# Nanobody swaps against D-dopachrome decarboxylase

The target is D-dopachrome decarboxylase from Dermanyssoidea.

Target sequence: MPLCVLRTNLRHSAFGEDFHRLFSKCVADALNKPHEKVTVVLENEANMSRGGSKESTVWLTIESVGVFSAEKNKQISQTLRAHLRNLILVPENRVVITLRDLPKDELV

Starting nanobody, numbered sequentially rather than by an antibody scheme: EVQLLESGGGLVQPGGSLRLSCAASGRDFSKLQFAWFRQAPGKERELVSEITIVSLTYYADSVKGRFTISRDNSKNTLYLQMNSLKPEDTAVYYCNAAGLENNKVYEYWGQGTLVTVSS

A model of the two together, with the target as the first chain:
């Protein structure tokens, strides 16, 4: 069950009405998980910065059981970044992705 | 740099329709995100509708169901179909584009086209 929080200073309107549906499918694809088990929280219009700048920024955190490893994380990140490039307008160097493996017994 | 030219504004009776066009030049149209904004006399400029690079759309509540934003990448043109127009829709309508340049997001604005809705 992937748990996703996308934090950004972008306006709500920059995501379109279908963003939750499309992004959930992108995560399911990247992690090879069922779409119906993906949870997405969008925290837009956040007061945030990166490198001291308030320009457009995204911080995506994903927690999931049994999909993350040093070997797989590079490809997962590349796939997520490709999807994000197609969905929202954020410079590549201002996209931060954190991937956290959950022990099975911690997802209740 | 991107240049935007709006057209299609005019005078229309309540309940009527207009289609606004915004011709864009100067950069790859398919890599731009577009929006329509409007500004009525004495009011702040407000977002009307937005369309992403992959054609995901957003509409302000005041226009939802009446206006349709679209883009035609083969013609480098953004459209706003406005149906069931009301006097409250009277405003100057501005085309807005956003793109990436040198790892920064830049916005571009047209000069606007006037829409007047009155009997």
């Amino acid at each position: 069950m992937p748990l996703c929080v996308l934090r950004t200073n972008l306006r709500h309107s920059a995501f379109g009405e279908d963003f939750h549906r499309l992004f959930s499918k992108c995560v399911a694809d990247a992690l090879n998980k069922p779409h119906e088990k993906v949870t997405v929280v969008l925290e837009n219009e956040a007061n945030m910065s990166r490198g001291g700048s308030k320009e457009s920024t995204v911080w995506l955190t994903i927690e999931s059981v049994g999909v993350f490893s040093a070997e797989k994380n590079k490809q997962i990140s590349q796939t997520l970044r490709a999807h994000l490039r197609n969905l929202i307008l954020v410079p590549e160097n201002r996209v931060v992705i954190t991937l956290r493996d959950l022990p099975k017994d911690e997802l209740v | 740099e991107v240049q935007l030219l709006e057209s299609g504004g005019g005078l229309v009776q309540p309940g009527g329709s207009l289609r606004l066009s915004c011709a864009a030049s100067g950069r790859d149209f398919s890599k731009l995100q577009f929006a329509w904004f409007r500004q009525a006399p004495g009011k702040e400029r407000e977002l009307v509708s937005e369309i992403t690079i992959v054609s995901l759309t957003y509409y302000a509540d005041s226009v939802k169901g009446r206006f349709t934003i679209s883009r035609d990448n083969s013609k480098n043109t953004l459209y706003l179909q406005m149906n069931s127009l009301k006097p409250e829709d009277t405003a100057v309508y501005y085309c807005n584009a956003a793109g990436l340049e040198n790892n920064k997001v830049y916005e571009y604005w047209g000069q606007g086209t006037l829409v007047t809705v009155s009997s």

All structures and binding outcomes here are computed predictions, not measurements.

## E50H and G99I

The first mutant combines E50H in CDR2 with G99I in CDR3, and predicted binding is reduced relative to the starting baseline. Binder E50 forms a salt bridge with target R11 and hydrogen-bonds to target S13, while binder G99 only grazes target L89. Histidine lacks the negative charge that suits R11, a plausible cost, but the mutant cannot be placed reliably and either swap could be responsible.

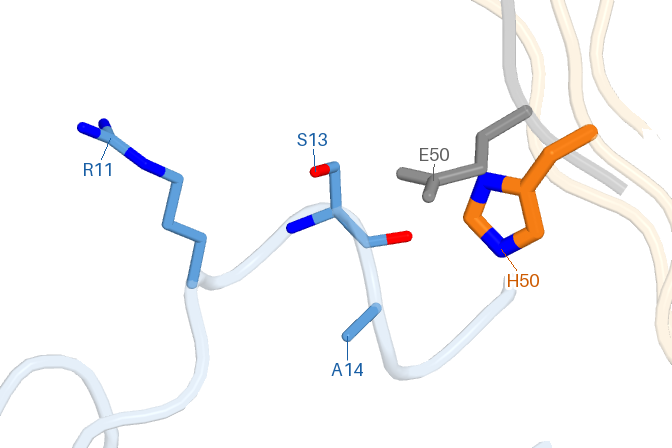
E50H beside target R11, S13 and A14, with the old side chain gray, the new one orange and target residues blue. The close-ups each come from a single predicted structure, whose polar contacts are dashed; the text counts only contacts that most of the models share.

## V54F

Predicted affinity falls with V54F in CDR2. The valine lies just within reach of target N86 and L87, at the end of a helix. A phenyl ring may need more room than this spot offers, although without a dependable model of the mutant complex that remains a guess.

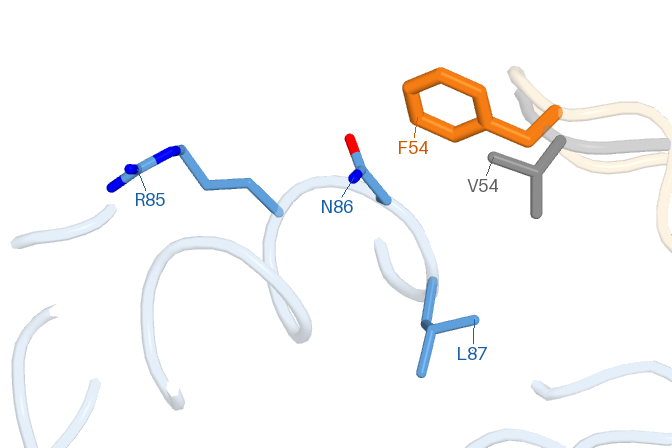
V54F near target R85, N86 and L87.

## V105A and E107F

Together, the CDR3 swaps V105A and E107F are predicted to impair binding. Binder V105 rests against target L89 and P91, and binder E107 has marginal contact with target R11. Alanine offers less nonpolar surface, and phenylalanine removes a negative charge near an arginine. Either might matter, but the mutant's own contacts are uncertain.

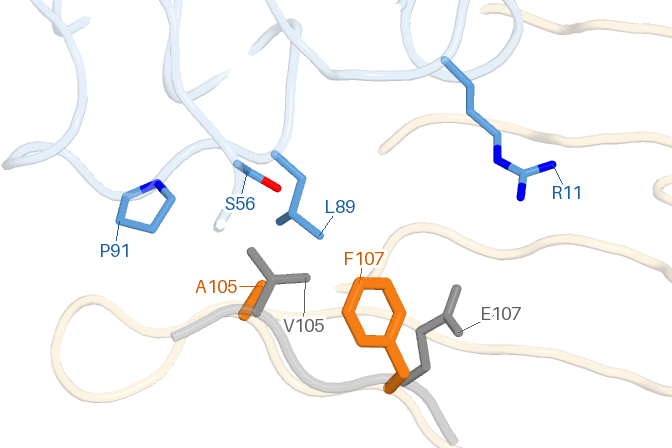
V105A and E107F with target R11, S56, L89 and P91.

## L56Y

L56Y, in CDR2, is predicted to be deleterious. The baseline leucine makes a hydrophobic contact with L22 on a target helix. Tyrosine is longer and carries a rigid ring, so it may fit poorly here, though the prediction yields no trustworthy arrangement to check.

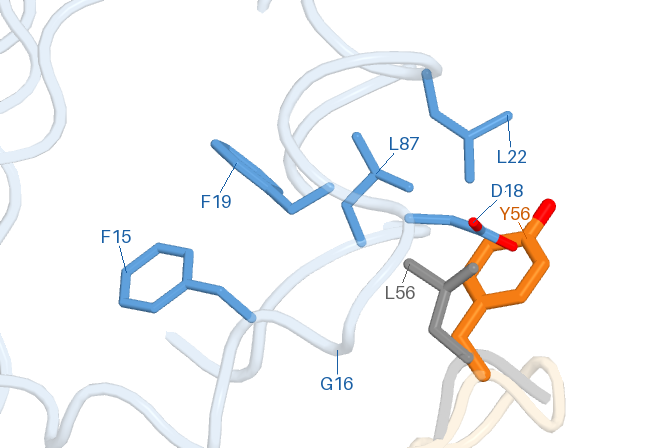
L56Y among target F15, G16, D18, F19, L22 and L87.

## L56I

With L56I at the same position, predicted binding is reduced. Isoleucine matches leucine in size and hydrophobicity but branches closer to the backbone. The mutant's placement is unresolved, so the fate of the contact with target L22 is unknown. Hydrophobicity alone appears insufficient here, and the starting nanobody remains the baseline.

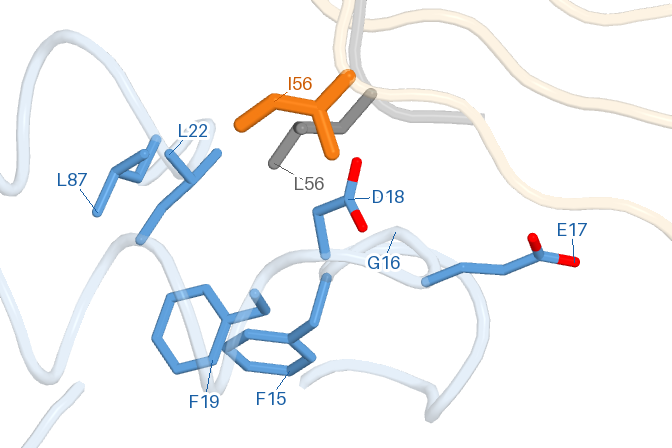
L56I alongside target F15 through F19, L22 and L87.

## L56S and N96W

This mutant pairs L56S in CDR2 with N96W in CDR3, and predicted affinity rises sharply. Binder S56 gives up leucine's contact with target L22, instead hydrogen-bonding to the backbone of target F15, E17 and D18 and sitting against D18. Binder W96 brushes target R11, whereas N96 has no stable partner. Elsewhere, binder Q33 gains a hydrogen bond to the target A14 backbone, and binder N103 meets target P91 and bonds to the E92 backbone.

A small polar side chain seems to suit this exposed stretch of backbone better than leucine, isoleucine or tyrosine, although the gain belongs to the pair. Both swaps enter the baseline.

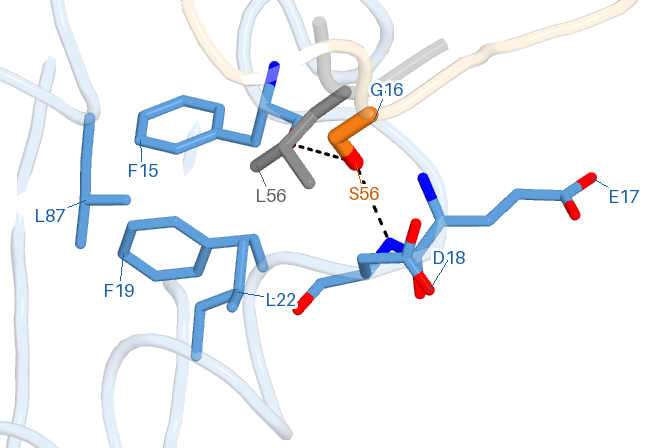
L56S with target F15 through F19, L22 and L87.

## Y58F and N103H

Predicted binding is essentially unchanged by Y58F in CDR2 plus N103H in CDR3. Binder F58 lies against target H12 and S13 as the tyrosine does, suggesting that the hydroxyl is dispensable. Binder H103 rests on target N93, losing asparagine's contact with P91 and its hydrogen bonds to N93 and the E92 backbone. Those interactions may be worth little, or the swaps may offset each other. Neither is kept.

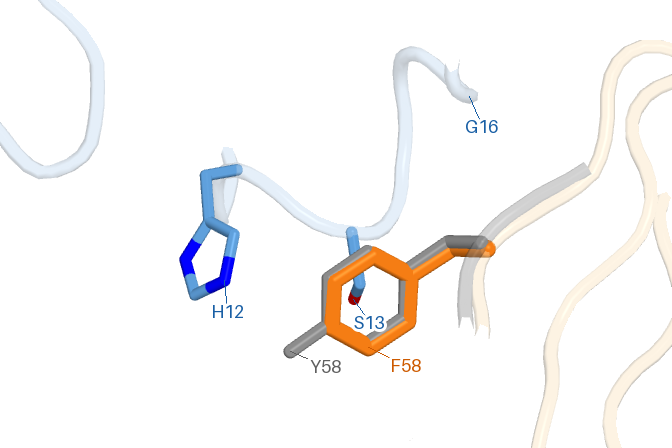
Y58F next to target H12, S13 and G16.

## Y58H

On its own, Y58H is predicted to be roughly neutral. The smaller ring keeps the contact with target S13 but loses H12, and binder N103 slips from target P91. Position 58 thus appears tolerant of different aromatic rings. The baseline retains tyrosine.

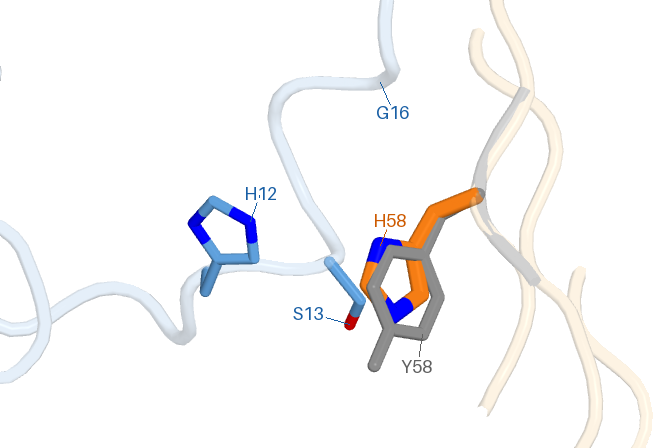
Y58H next to target H12, S13 and G16.

## T52V and K104G

Combining T52V in CDR2 with K104G in CDR3 makes predicted affinity fall steeply. Binder T52 skims target A14, F15 and G16; valine does likewise, also grazing S13 and L87. Binder position 104 stays in faint contact with target P91.

The losses appear elsewhere: binder Q33 loses its bond to target A14, and binder S56 and N103 lose their close contacts with target D18 and P91, respectively. Removing threonine's hydroxyl or adding a flexible glycine could each unsettle a loop.

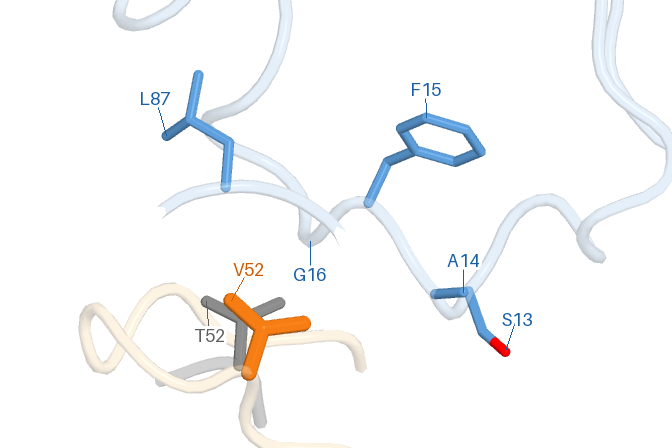
T52V beside target S13 through G16 and L87.

## T52L

T52L alone is predicted to impair binding severely. Leucine presses against target A14 and F15, which threonine only skims. Meanwhile, binder Q33 and S56 lose their hydrogen bonds to the backbone of target A14 and E17, respectively, and binder E50 no longer sits snugly against target S13. The larger side chain probably makes its own contacts at the expense of its neighbors'.

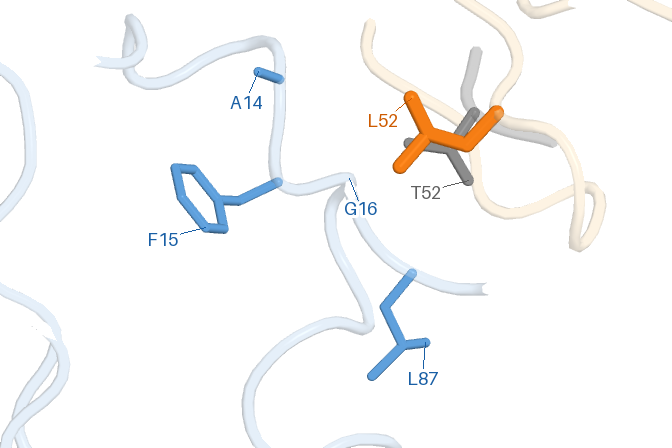
T52L beside target A14, F15, G16 and L87.

## K31E

Reversing a charge in CDR1 with K31E improves predicted binding. The lysine has no persistent target contact, and the glutamate only just reaches target L89. Binder L100 shifts from target V90 to R85, binder N103 shifts from target P91 to N93, and binder Q33 loses its bond to target A14.

These contacts do not clearly explain the gain. A more negative binder might suit a site bearing target R11 and R85, but E31 forms no salt bridge. K31E joins the baseline.

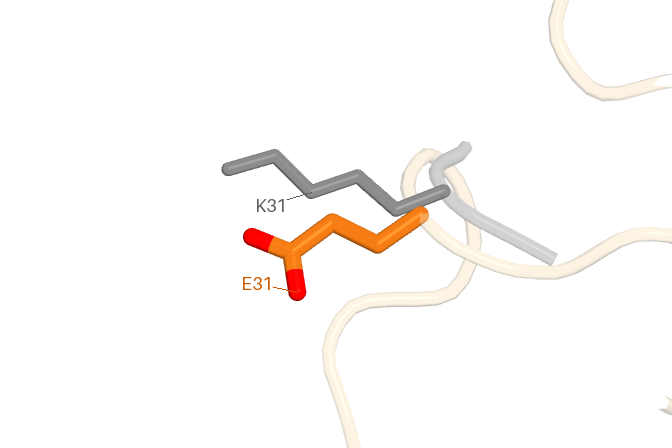
K31E, with no target residue close enough to be drawn.

## L32N and S56L

Predicted binding is greatly reduced when L32N in CDR1 accompanies S56L in CDR2. Binder position 32 has no lasting target contact with either side chain. Restoring leucine at 56 trades hydrogen bonds to the backbone of target E17 and D18 for packing against D18 and L22. This supports the case for serine, although L32N could also disturb the binder's own structure.

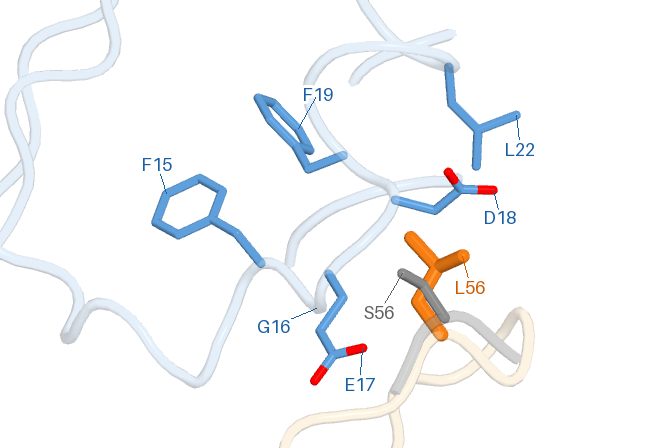
S56L with target F15 through F19 and L22.

## T52F and V54S

The CDR2 pair T52F and V54S is predicted to be strongly deleterious. Binder F52 lies firmly against target A14, F15 and G16, and binder S54 keeps valine's contact with target N86 while adding a main-chain hydrogen bond to it. Binder I53, L100 and V105 also gain contacts.

However, binder E50 loses its salt bridge to target R11 and its hydrogen bond to S13, and binder Y58 leaves target H12. As with T52L, bulk at 52 seems to displace more valuable polar interactions, though V54S may contribute.

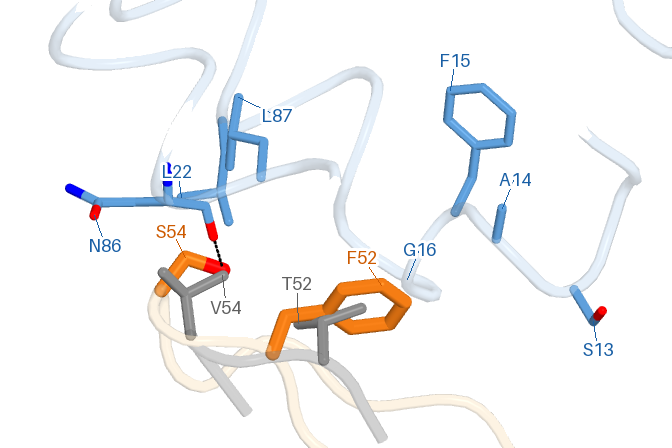
T52F and V54S with target S13 through G16, L22, N86 and L87.

## I53R and A98E

With I53R in CDR2 and A98E in CDR3, predicted affinity rises. The old side chains scarcely engage the target: I53 grazes N86 and L89, and A98 grazes L89. Binder R53 hydrogen-bonds to the backbone of target R85 and I88, binder E98 forms a salt bridge with target R11, and both lean on target L89. Binder Q33 and S56 regain bonds to target A14 and F15, respectively, while binder L100 returns from target R85 to V90 and binder N103 loosens from target N93.

Arginine is well suited to the free carbonyls at a helix end, and glutamate complements R11, so both swaps plausibly help. They are carried forward together.

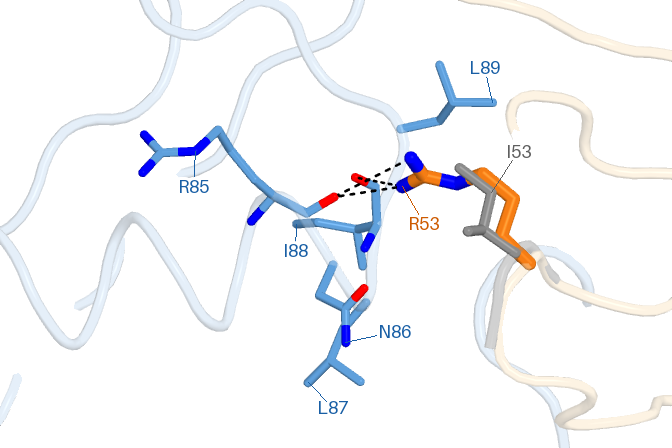
I53R beside target R85 through L89.

## R53Y and N103W

Introducing R53Y in CDR2 and N103W in CDR3 causes a large drop in predicted affinity. Tyrosine is unlikely to reproduce arginine's bonds to the backbone of target R85 and I88. Tryptophan adds bulk where binder N103 lightly meets target P91, E92 and N93. No reliable binding geometry emerges, so both explanations are tentative.

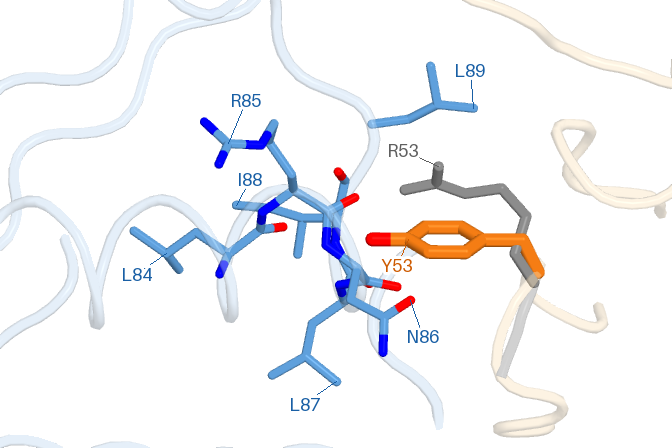
R53Y, laid onto the earlier design's pose, with target L84 through L89.

## W96H and E98T

The CDR3 swaps W96H and E98T are predicted to impair binding. Binder T98 still contacts target L89 but cannot form glutamate's salt bridge with target R11, and binder H96 loses tryptophan's light touch on that same arginine. The missing charge pair is the likelier cause, though it is not tested alone.

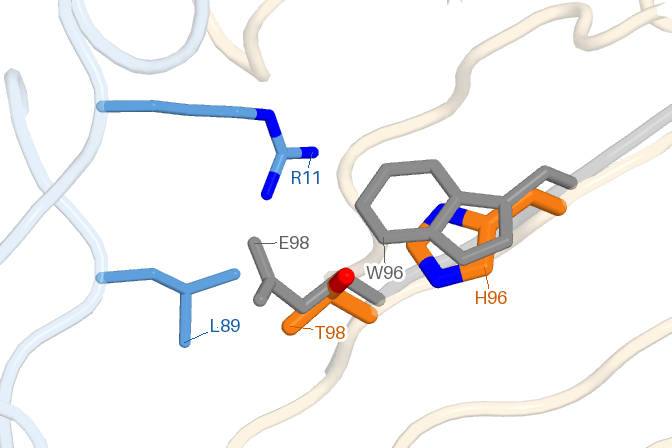
E98T and W96H with target R11 and L89.

## V105I

V105I in CDR3 leaves predicted binding about unchanged. Valine sits at the fringe of target S56, L89 and P91. Isoleucine settles against P91, but binder L100 loses target V90, so one nonpolar contact may simply replace another. The swap is not kept.

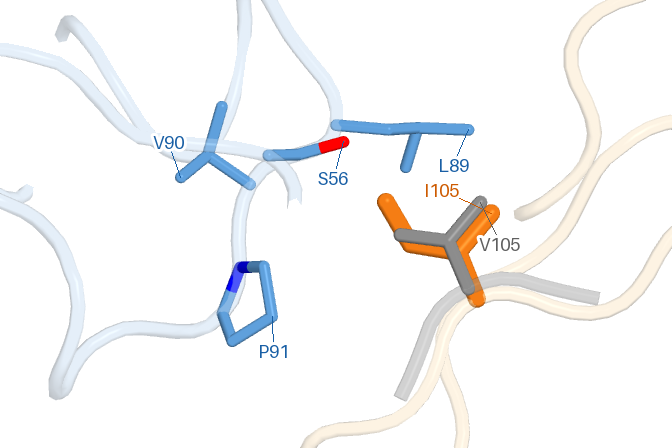
V105I near target S56, L89, V90 and P91.

## The final design

The best design is the baseline reached with I53R and A98E, which also carries K31E, L56S and N96W. Its predicted binding is greatly improved over the start, and its interface is modelled with confidence.

Final sequence: EVQLLESGGGLVQPGGSLRLSCAASGRDFSELQFAWFRQAPGKERELVSEITRVSSTYYADSVKGRFTISRDNSKNTLYLQMNSLKPEDTAVYYCWAEGLENNKVYEYWGQGTLVTVSS

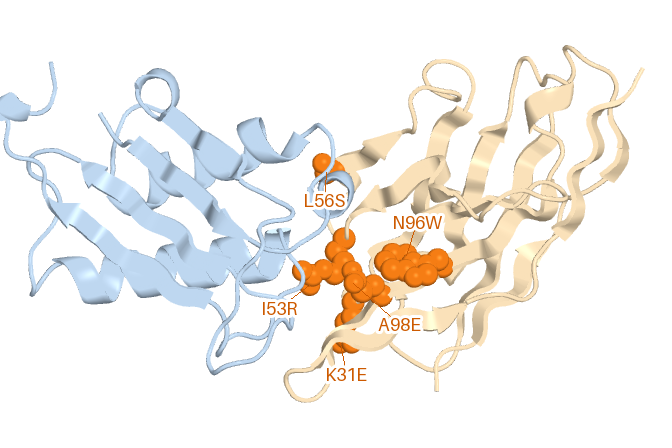
The whole final complex, with the target pale blue, the binder pale orange and side chains that differ from the start as orange spheres.

## What this target wants from a binder

The predictions favor hydrogen bonds to the target's exposed backbone. Along target A14 to D18, that means a small polar serine at binder 56, supported by binder Q33 and the main chain of T57. At target R85 and I88, it means a long donor such as arginine at binder 53.

They also favor acidic side chains at binder 50 and 98 to pair with target R11, and a nonpolar residue such as binder L100 against target L89, V90 and P91. Glutamate is preferred to lysine at binder 31, for unclear reasons. Binder 58 accepts several aromatic rings, and 105 accepts valine or isoleucine.

The predictions argue against hydrophobic replacements for binder T52, phenylalanine at 54, bulky side chains at 56, and mutants that remove R53 or either partner of target R11. Several of these preferences rest on paired swaps and remain inferences. Across the series, added packing is not expected to pay when it displaces the polar interactions around it.